The starting design is a 70-residue minibinder that lays two helices against its target, a four helix bundle protein from Candidatus Jorgensenbacteria. All structures and binding effects described here are computed predictions, and none is a measurement.

Target sequence: MQNTIFKLSKYKQILNVASELLRAKEWSNNQEMFQASLERALGLVDLLLTDPKWQDNYYFLLVLREEISKVYVKKQSIADMLKVL

Starting binder sequence: MKFLSEEQEELLEDLKENYEDIKKIIKSLFRRVLKSAGNNDELKKQIKKFYKEVIEALQEIYEEAVEEII

Here is the predicted structure of the unmutated complex.
């Protein structure tokens, strides 16, 4: 049920997305668990796009969704997306 | 009280490791989004402000979790 996520501040909401990405990174040797974690991250981002708290940071969510989607369809690696440099 | 059980020490170490891992993920995401913003200085300023707020919120959550363990 996704309505409890809307009770959280946008800061805690993005931390939930980060947690799913960390989980995906940890499952790099298990394709099913890796894909499931990415699906949950994308699902969260889609929900956050409907939350008015993100009005001033909507661009952030759009880029994030695009980047995670590229990992999901194997157009980039999760390591490349999370690489600092 | 400043004396910690072995169980409390293990929980604090696990919490710290998770905090550091999440912080690293956040840094990476924001650097990626900043790169995507290109030469849009106003947008980058908004993204940097939001980053600071997210890191402060993460620190706050961590400190509250520590207080619940000790």
């Amino acid at each position: 049920m996704q309505n409890t996520i809307f009770k959280l501040s946008k800061y805690k909401q993005i931390l939930n997305v980060a947690s799913e990405l960390l989980r995906a990174k940890e499952w790099s040797n298990n394709q099913e668990m890796f894909q499931a974690s990415l699906e949950r991250a994308l699902g969260l981002v889609d929900l956050l796009l409907t939350d008015p708290k993100w009005q001033d940071n909507y661009y952030f969510l759009l880029v994030l969704r695009e980047e995670i989607s590229k990992v999901y369809v194997k157009k980039q690696s999760i390591a490349d997306m999370l690489k600092v440099l | 009280m400043k004396f910690l059980s072995e169980e409390q020490e293990e929980l604090l170490e696990d919490l710290k490791e998770n905090y550091e891992d999440i912080k690293k993920i956040i840094k990476s995401l924001f650097r990626r989004v900043l790169k995507s913003a290109g030469n849009n200085d106003e947008l980058k300023k908004q993204i940097k402000k939001f980053y600071k707020e997210v890191i402060e919120a993460l620190q706050e959550i961590y400190e509250e979790a520590v207080e619940e363990i000790i």

The binder's first helix sets Ile25, Leu29 and Val33 on a hydrophobic surface that includes target Leu21, Phe60 and Leu64, while binder Arg32 forms a salt bridge with target Glu67. From the second helix, Phe50 reaches target Tyr11, Trp54 and Phe60. Each design makes substitutions in the best binder so far, called the baseline, and is compared with it.

With Phe50Gln, the design ranks far lower. The phenylalanine lies against target Lys10, Tyr11, Trp54, Asn57 and Phe60, whereas the glutamine variant cannot be placed reliably. A polar amide probably suits this largely aromatic patch poorly.

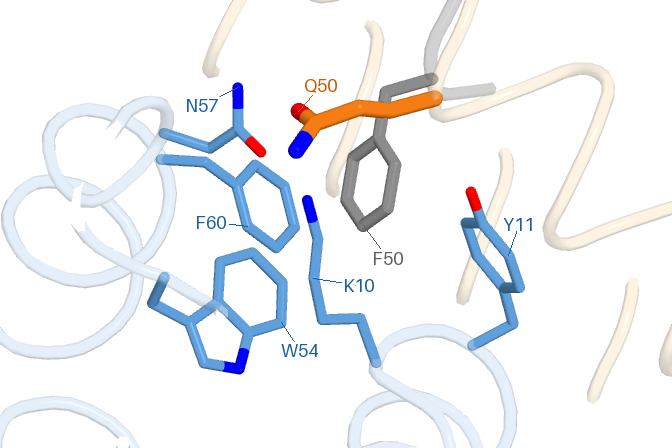
Phe50Gln beside target Tyr11, Trp54 and Phe60, with the old side chain gray, the new one orange and target residues blue. The close-ups each come from a single predicted structure, whose polar contacts are dashed; the text follows the consensus of the predictions, so the two can differ.

Ser36Glu with Gln46Tyr has a strongly negative predicted effect. Binder Tyr46 gains a hydrogen bond to target Asn57, but Glu36 loses serine's side-chain hydrogen bond to target Tyr59 and sits near target Glu67. Charge repulsion may contribute, though neither substitution is tested alone.

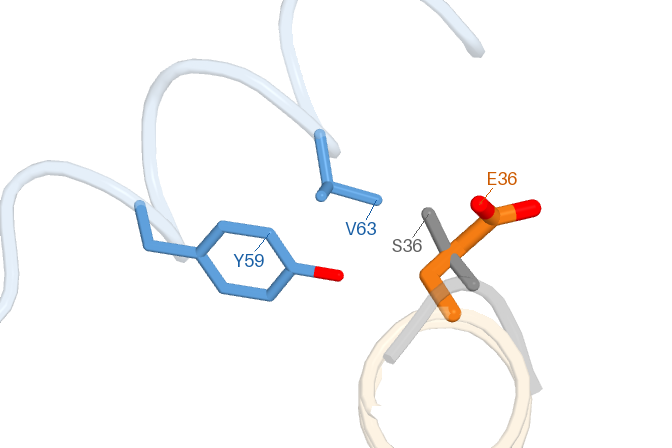
Ser36Glu beside target Tyr59 and Val63.

Pairing Phe50His with Glu53Tyr ranks far lower. Histidine only grazes the aromatic patch, tyrosine gives up glutamate's hydrogen bond to target Tyr11, and the binder shifts. Either loss could be responsible.

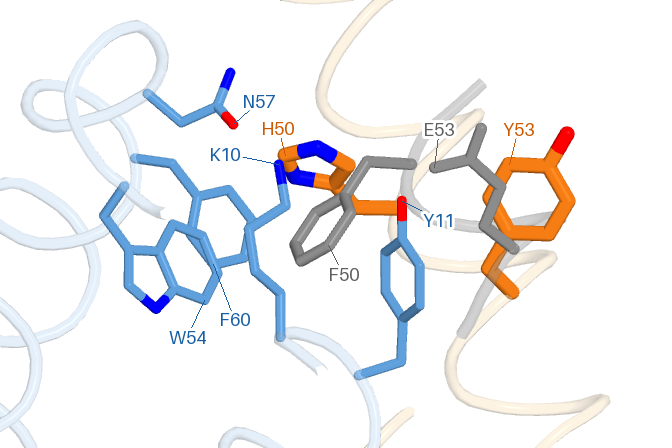
Phe50His and Glu53Tyr near target Tyr11, Trp54 and Phe60.

For Leu29Ser, the predicted effect is large and negative. Leucine rests on target Leu21 and Leu64, and with serine no dependable binding arrangement emerges. A small polar group seems a poor partner for these leucines.

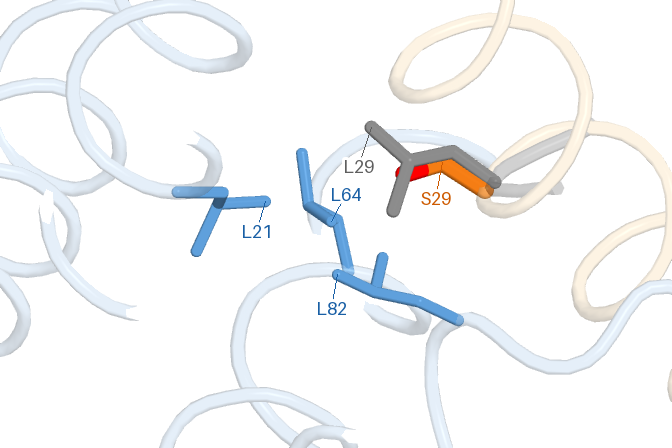
Leu29Ser, overlaid on the baseline pose, with target Leu21, Leu64 and Leu82.

Leu43Arg leaves the ranking about level and is not kept. Arginine contacts target Tyr59 as leucine does, plausibly through its long hydrocarbon stem. Binder Ser36 loses its hydrogen bonds to that tyrosine, suggesting that they are dispensable here.

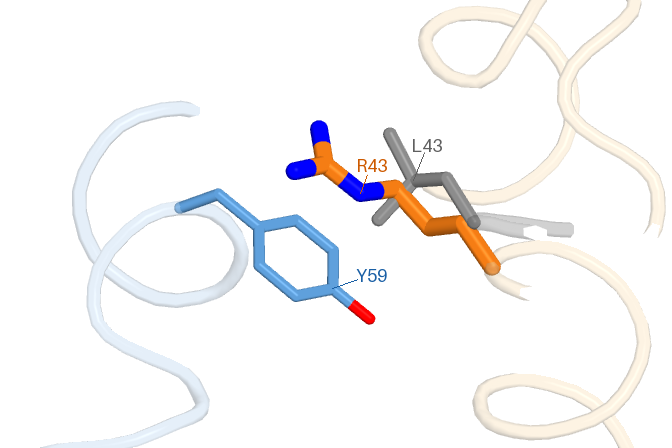
Leu43Arg beside target Tyr59.

The design combining Arg32Glu and Val33Ile ranks far lower. The salt bridge to target Glu67 gives way to neighboring negative charges, and a hydrogen bond to the target's Asp80 backbone disappears. Charge reversal is a likely cause, but binder residue 33 also loses contact with target Tyr59.

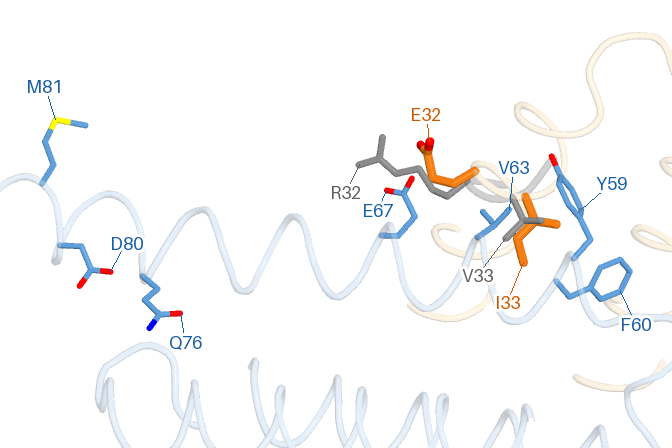
Arg32Glu and Val33Ile with target Tyr59, Phe60, Glu67 and Asp80.

Leu29Ala has a strongly negative predicted effect. Alanine no longer reaches target Leu21 and scarcely meets Leu64. Since alanine is nonpolar, lost bulk is the simplest explanation for both this result and the serine one.

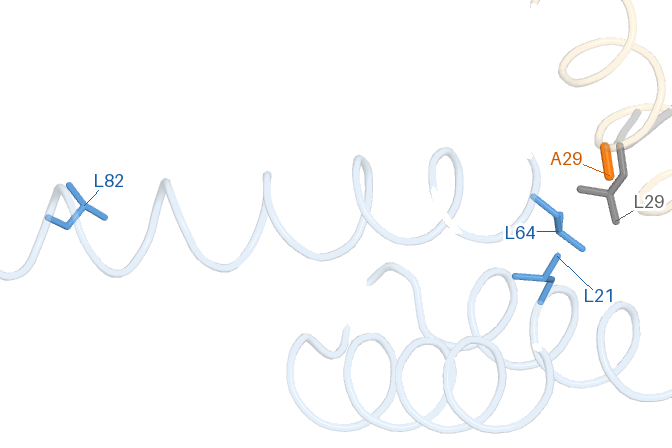
Leu29Ala with target Leu21, Leu64 and Leu82.

Together, Arg31Asn and Leu43Val rank far lower. Arginine's packing against target Val84 is exchanged for a glancing contact with Leu85, and valine has no lasting hold on target Tyr59. Both shorter side chains surrender contact, so their shares of the cost are unclear.

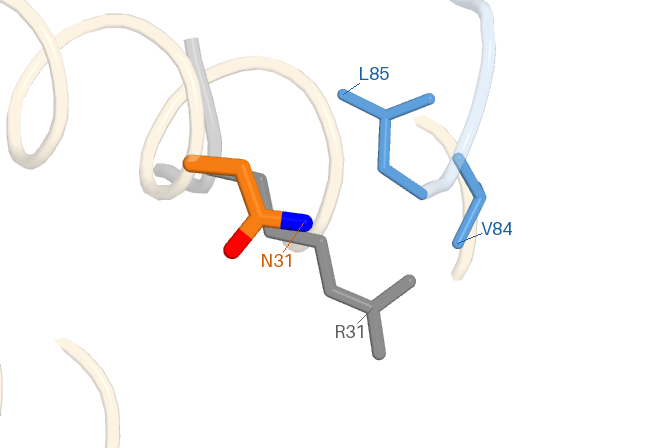
Arg31Asn beside target Val84 and Leu85.

The predicted effect of Val33Met is negative. Methionine keeps target Phe60 and Val63 but trades Tyr59 for Leu64, while binder Phe30 comes away from target Phe60. The longer side chain may disturb the packing around it.

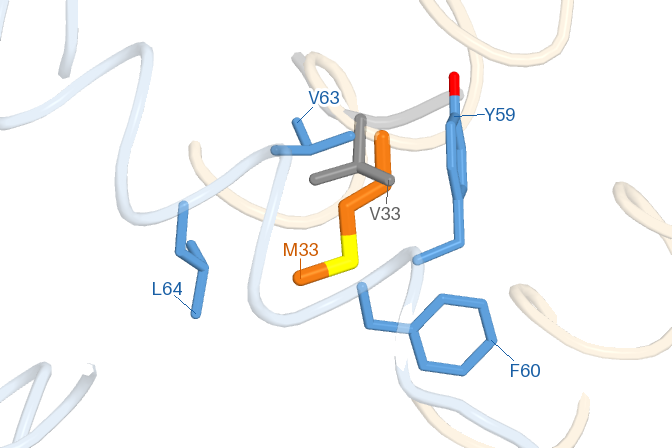
Val33Met among target Tyr59, Phe60, Val63 and Leu64.

Arg31Ser with Leu58Asn ranks higher and becomes the baseline. Where arginine leans on target Val84, serine contacts target Leu85 and hydrogen-bonds to its backbone. Binder Arg32 and Lys35 now reach that leucine too, while Asn58 retains the contact with target Leu15. A closer fit to the target's C-terminus may explain the gain, although neither substitution can be credited separately.

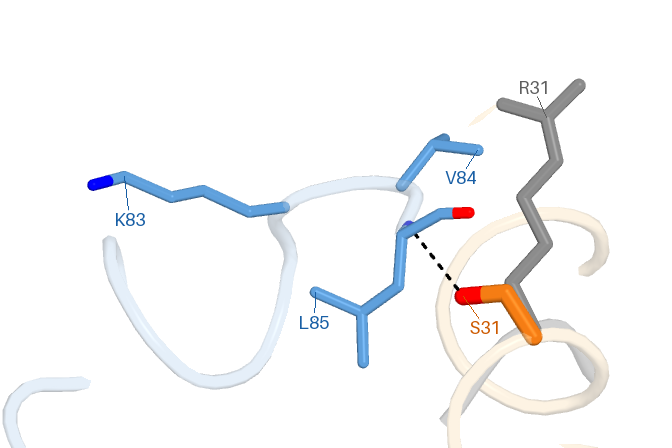
Arg31Ser with target Lys83, Val84 and Leu85.

Adding Asn18Tyr and Ala37Arg has an essentially neutral predicted effect, and the baseline stands. Tyrosine makes fuller contact with target Leu22, and arginine lies against target Tyr59. The loss of backbone hydrogen bonds from binder residues 36 and 37 to Tyr59 may offset this packing.

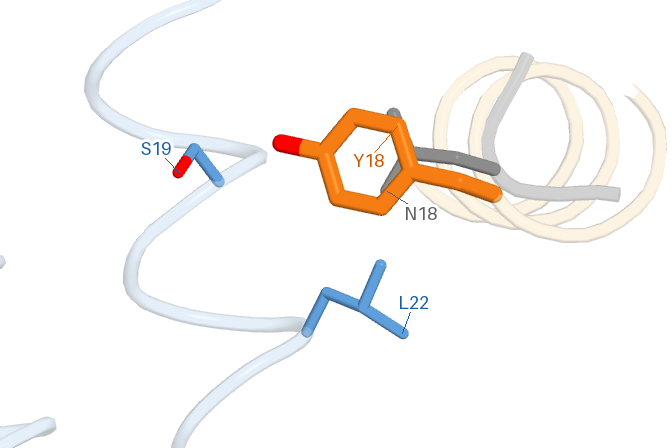
Asn18Tyr near target Ser19 and Leu22.

On its own, Ala37His ranks lower. It too exchanges backbone hydrogen bonding for packing on target Tyr59, and binder Val33 and Lys35 lose target Tyr59 and Leu85, respectively. The ring apparently adds less than it disrupts.

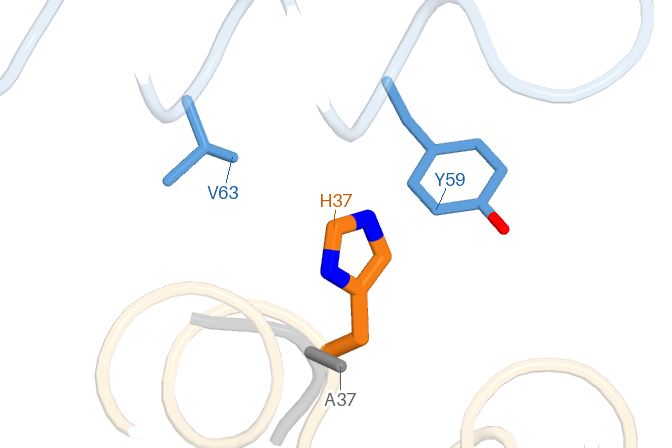
Ala37His beside target Tyr59 and Val63.

Ile25Phe ranks far below the baseline. Phenylalanine retains target Ala18, Leu21 and Leu82 but loses Leu22, and binder Ile22 parts from target Ala18 and Ser19. The ring is probably too bulky to let this stretch of helix settle.

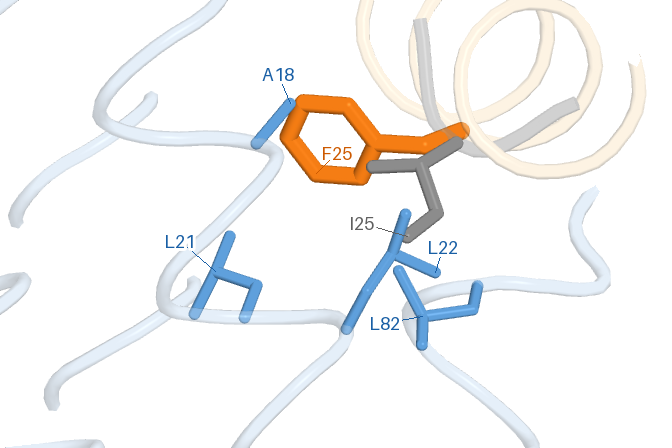
Ile25Phe among target Ala18, Leu21, Leu22 and Leu82.

Leu43Trp makes little difference to the ranking and is set aside. Like leucine and arginine, tryptophan rests on target Tyr59, so the position appears to accept varied side chains that reach this ring.

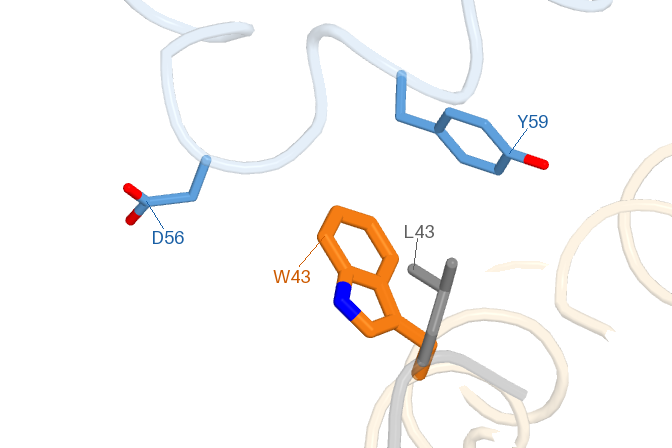
Leu43Trp near target Asp56 and Tyr59.

When Arg32Gln accompanies Leu43Ala, the predicted effect is strongly negative. Glutamine lacks arginine's salt bridge to target Glu67 and its hydrogen bonds to the target backbone at Asp80 and Met81. Alanine also falls short of target Tyr59, so both substitutions may contribute.

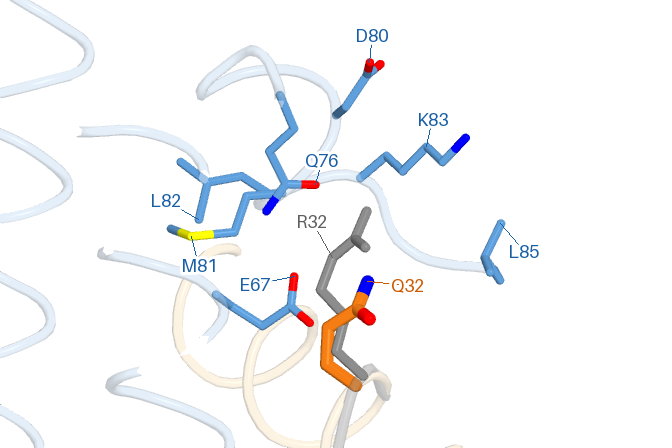
Arg32Gln with target Glu67, Asp80, Met81 and Leu85.

A design with Leu29Met and Arg32Met ranks about the same and is not adopted. Binder Met29 keeps leucine's partners and adds target Ile14, Ala18 and Phe60. Binder Met32 still touches target Glu67 and Met81, but without the salt bridge or hydrogen bonds. Broader packing at one position may compensate for lost polar contacts at the other.

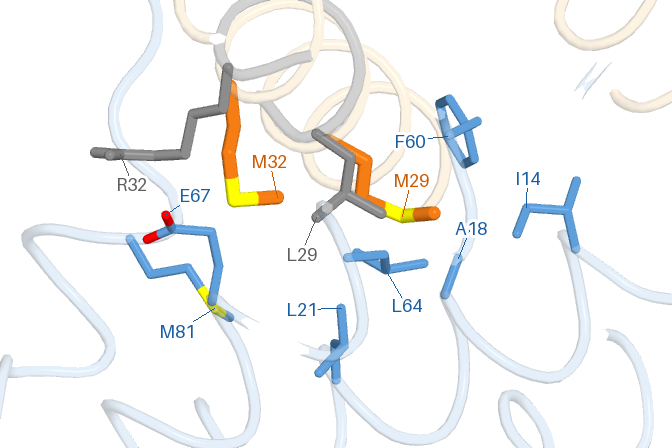
Leu29Met and Arg32Met with target Leu21, Phe60, Leu64, Glu67 and Met81.

Ser31Ala plus Ala37Leu has a negative predicted effect. Neither new residue stays in contact with the target, and their predecessors' hydrogen bonds to target Leu85 and Tyr59 are gone. Either loss might account for the drop.

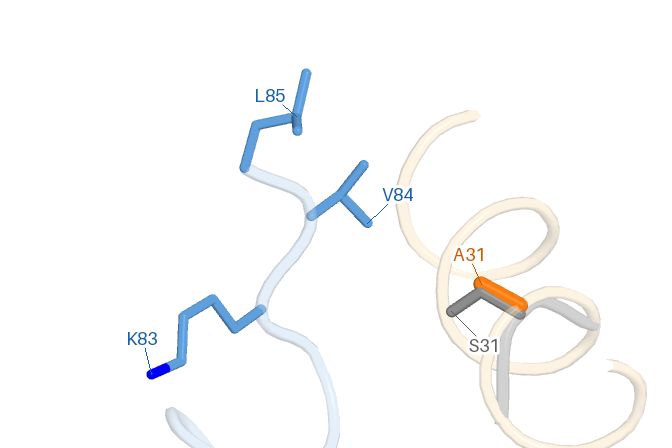
Ser31Ala near target Lys83, Val84 and Leu85.

Phe50Leu ranks higher and is carried forward. Leucine preserves contact with target Tyr11, Trp54 and Phe60 and touches Asn57 in place of Lys10, while binder Val54 gains target Leu15. Set beside glutamine and histidine, it suggests that the patch favors a hydrophobic partner, which need not be aromatic. The contacts do not clearly explain its advantage over phenylalanine.

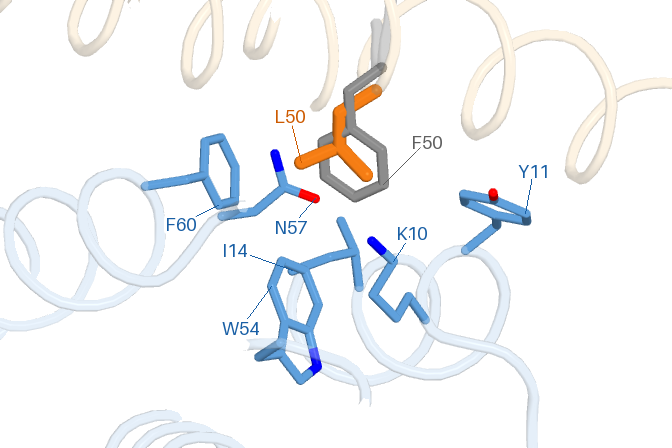
Phe50Leu among target Tyr11, Trp54, Asn57 and Phe60.

With Ile25Val and Val33Ala, the ranking hardly moves and the baseline is retained. Binder residue 25 loses target Leu22, and residue 33 keeps only target Phe60. Binder Glu53 regains a hydrogen bond to target Tyr11 that was lost with Phe50Leu, perhaps balancing the reduced packing.

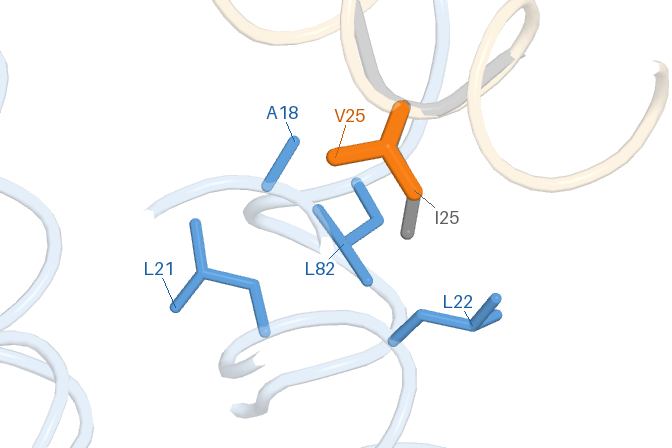
Ile25Val among target Ala18, Leu21, Leu22 and Leu82.

The best design overall carries Arg31Ser, Phe50Leu and Leu58Asn. It ranks higher than the starting design, and its interface is predicted with confidence.

Final binder sequence: MKFLSEEQEELLEDLKENYEDIKKIIKSLFSRVLKSAGNNDELKKQIKKLYKEVIEANQEIYEEAVEEII

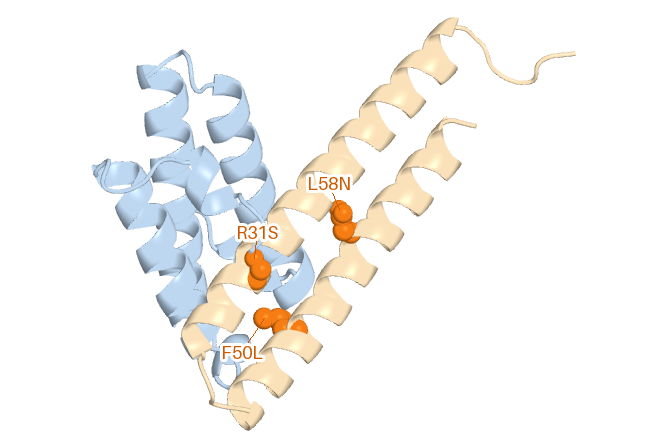
The final complex, with the target pale blue, the binder pale orange and the substituted side chains as orange spheres.

Against this target, the predictions favor substantial hydrophobic side chains at binder positions 29 and 50. Leucine serves at both, and methionine is tolerated at 29 alongside Arg32Met. Positions 25 and 33 suit compact aliphatic residues, while position 43 accepts leucine, arginine or tryptophan, all of which reach target Tyr59. Among the polar contacts, the favored design has Arg32 bridging to target Glu67 and Asp80, and Ser31 hydrogen-bonding to the target's terminal backbone, a benefit seen only together with Asn58.

The predictions disfavor small residues at binder position 29, polar ones at 50, phenylalanine at 25, methionine at 33 and histidine at 37. With less certainty, because the evidence comes from paired substitutions, they also argue against short side chains at 43 and against acidic ones at 32 or 36, next to target Glu67.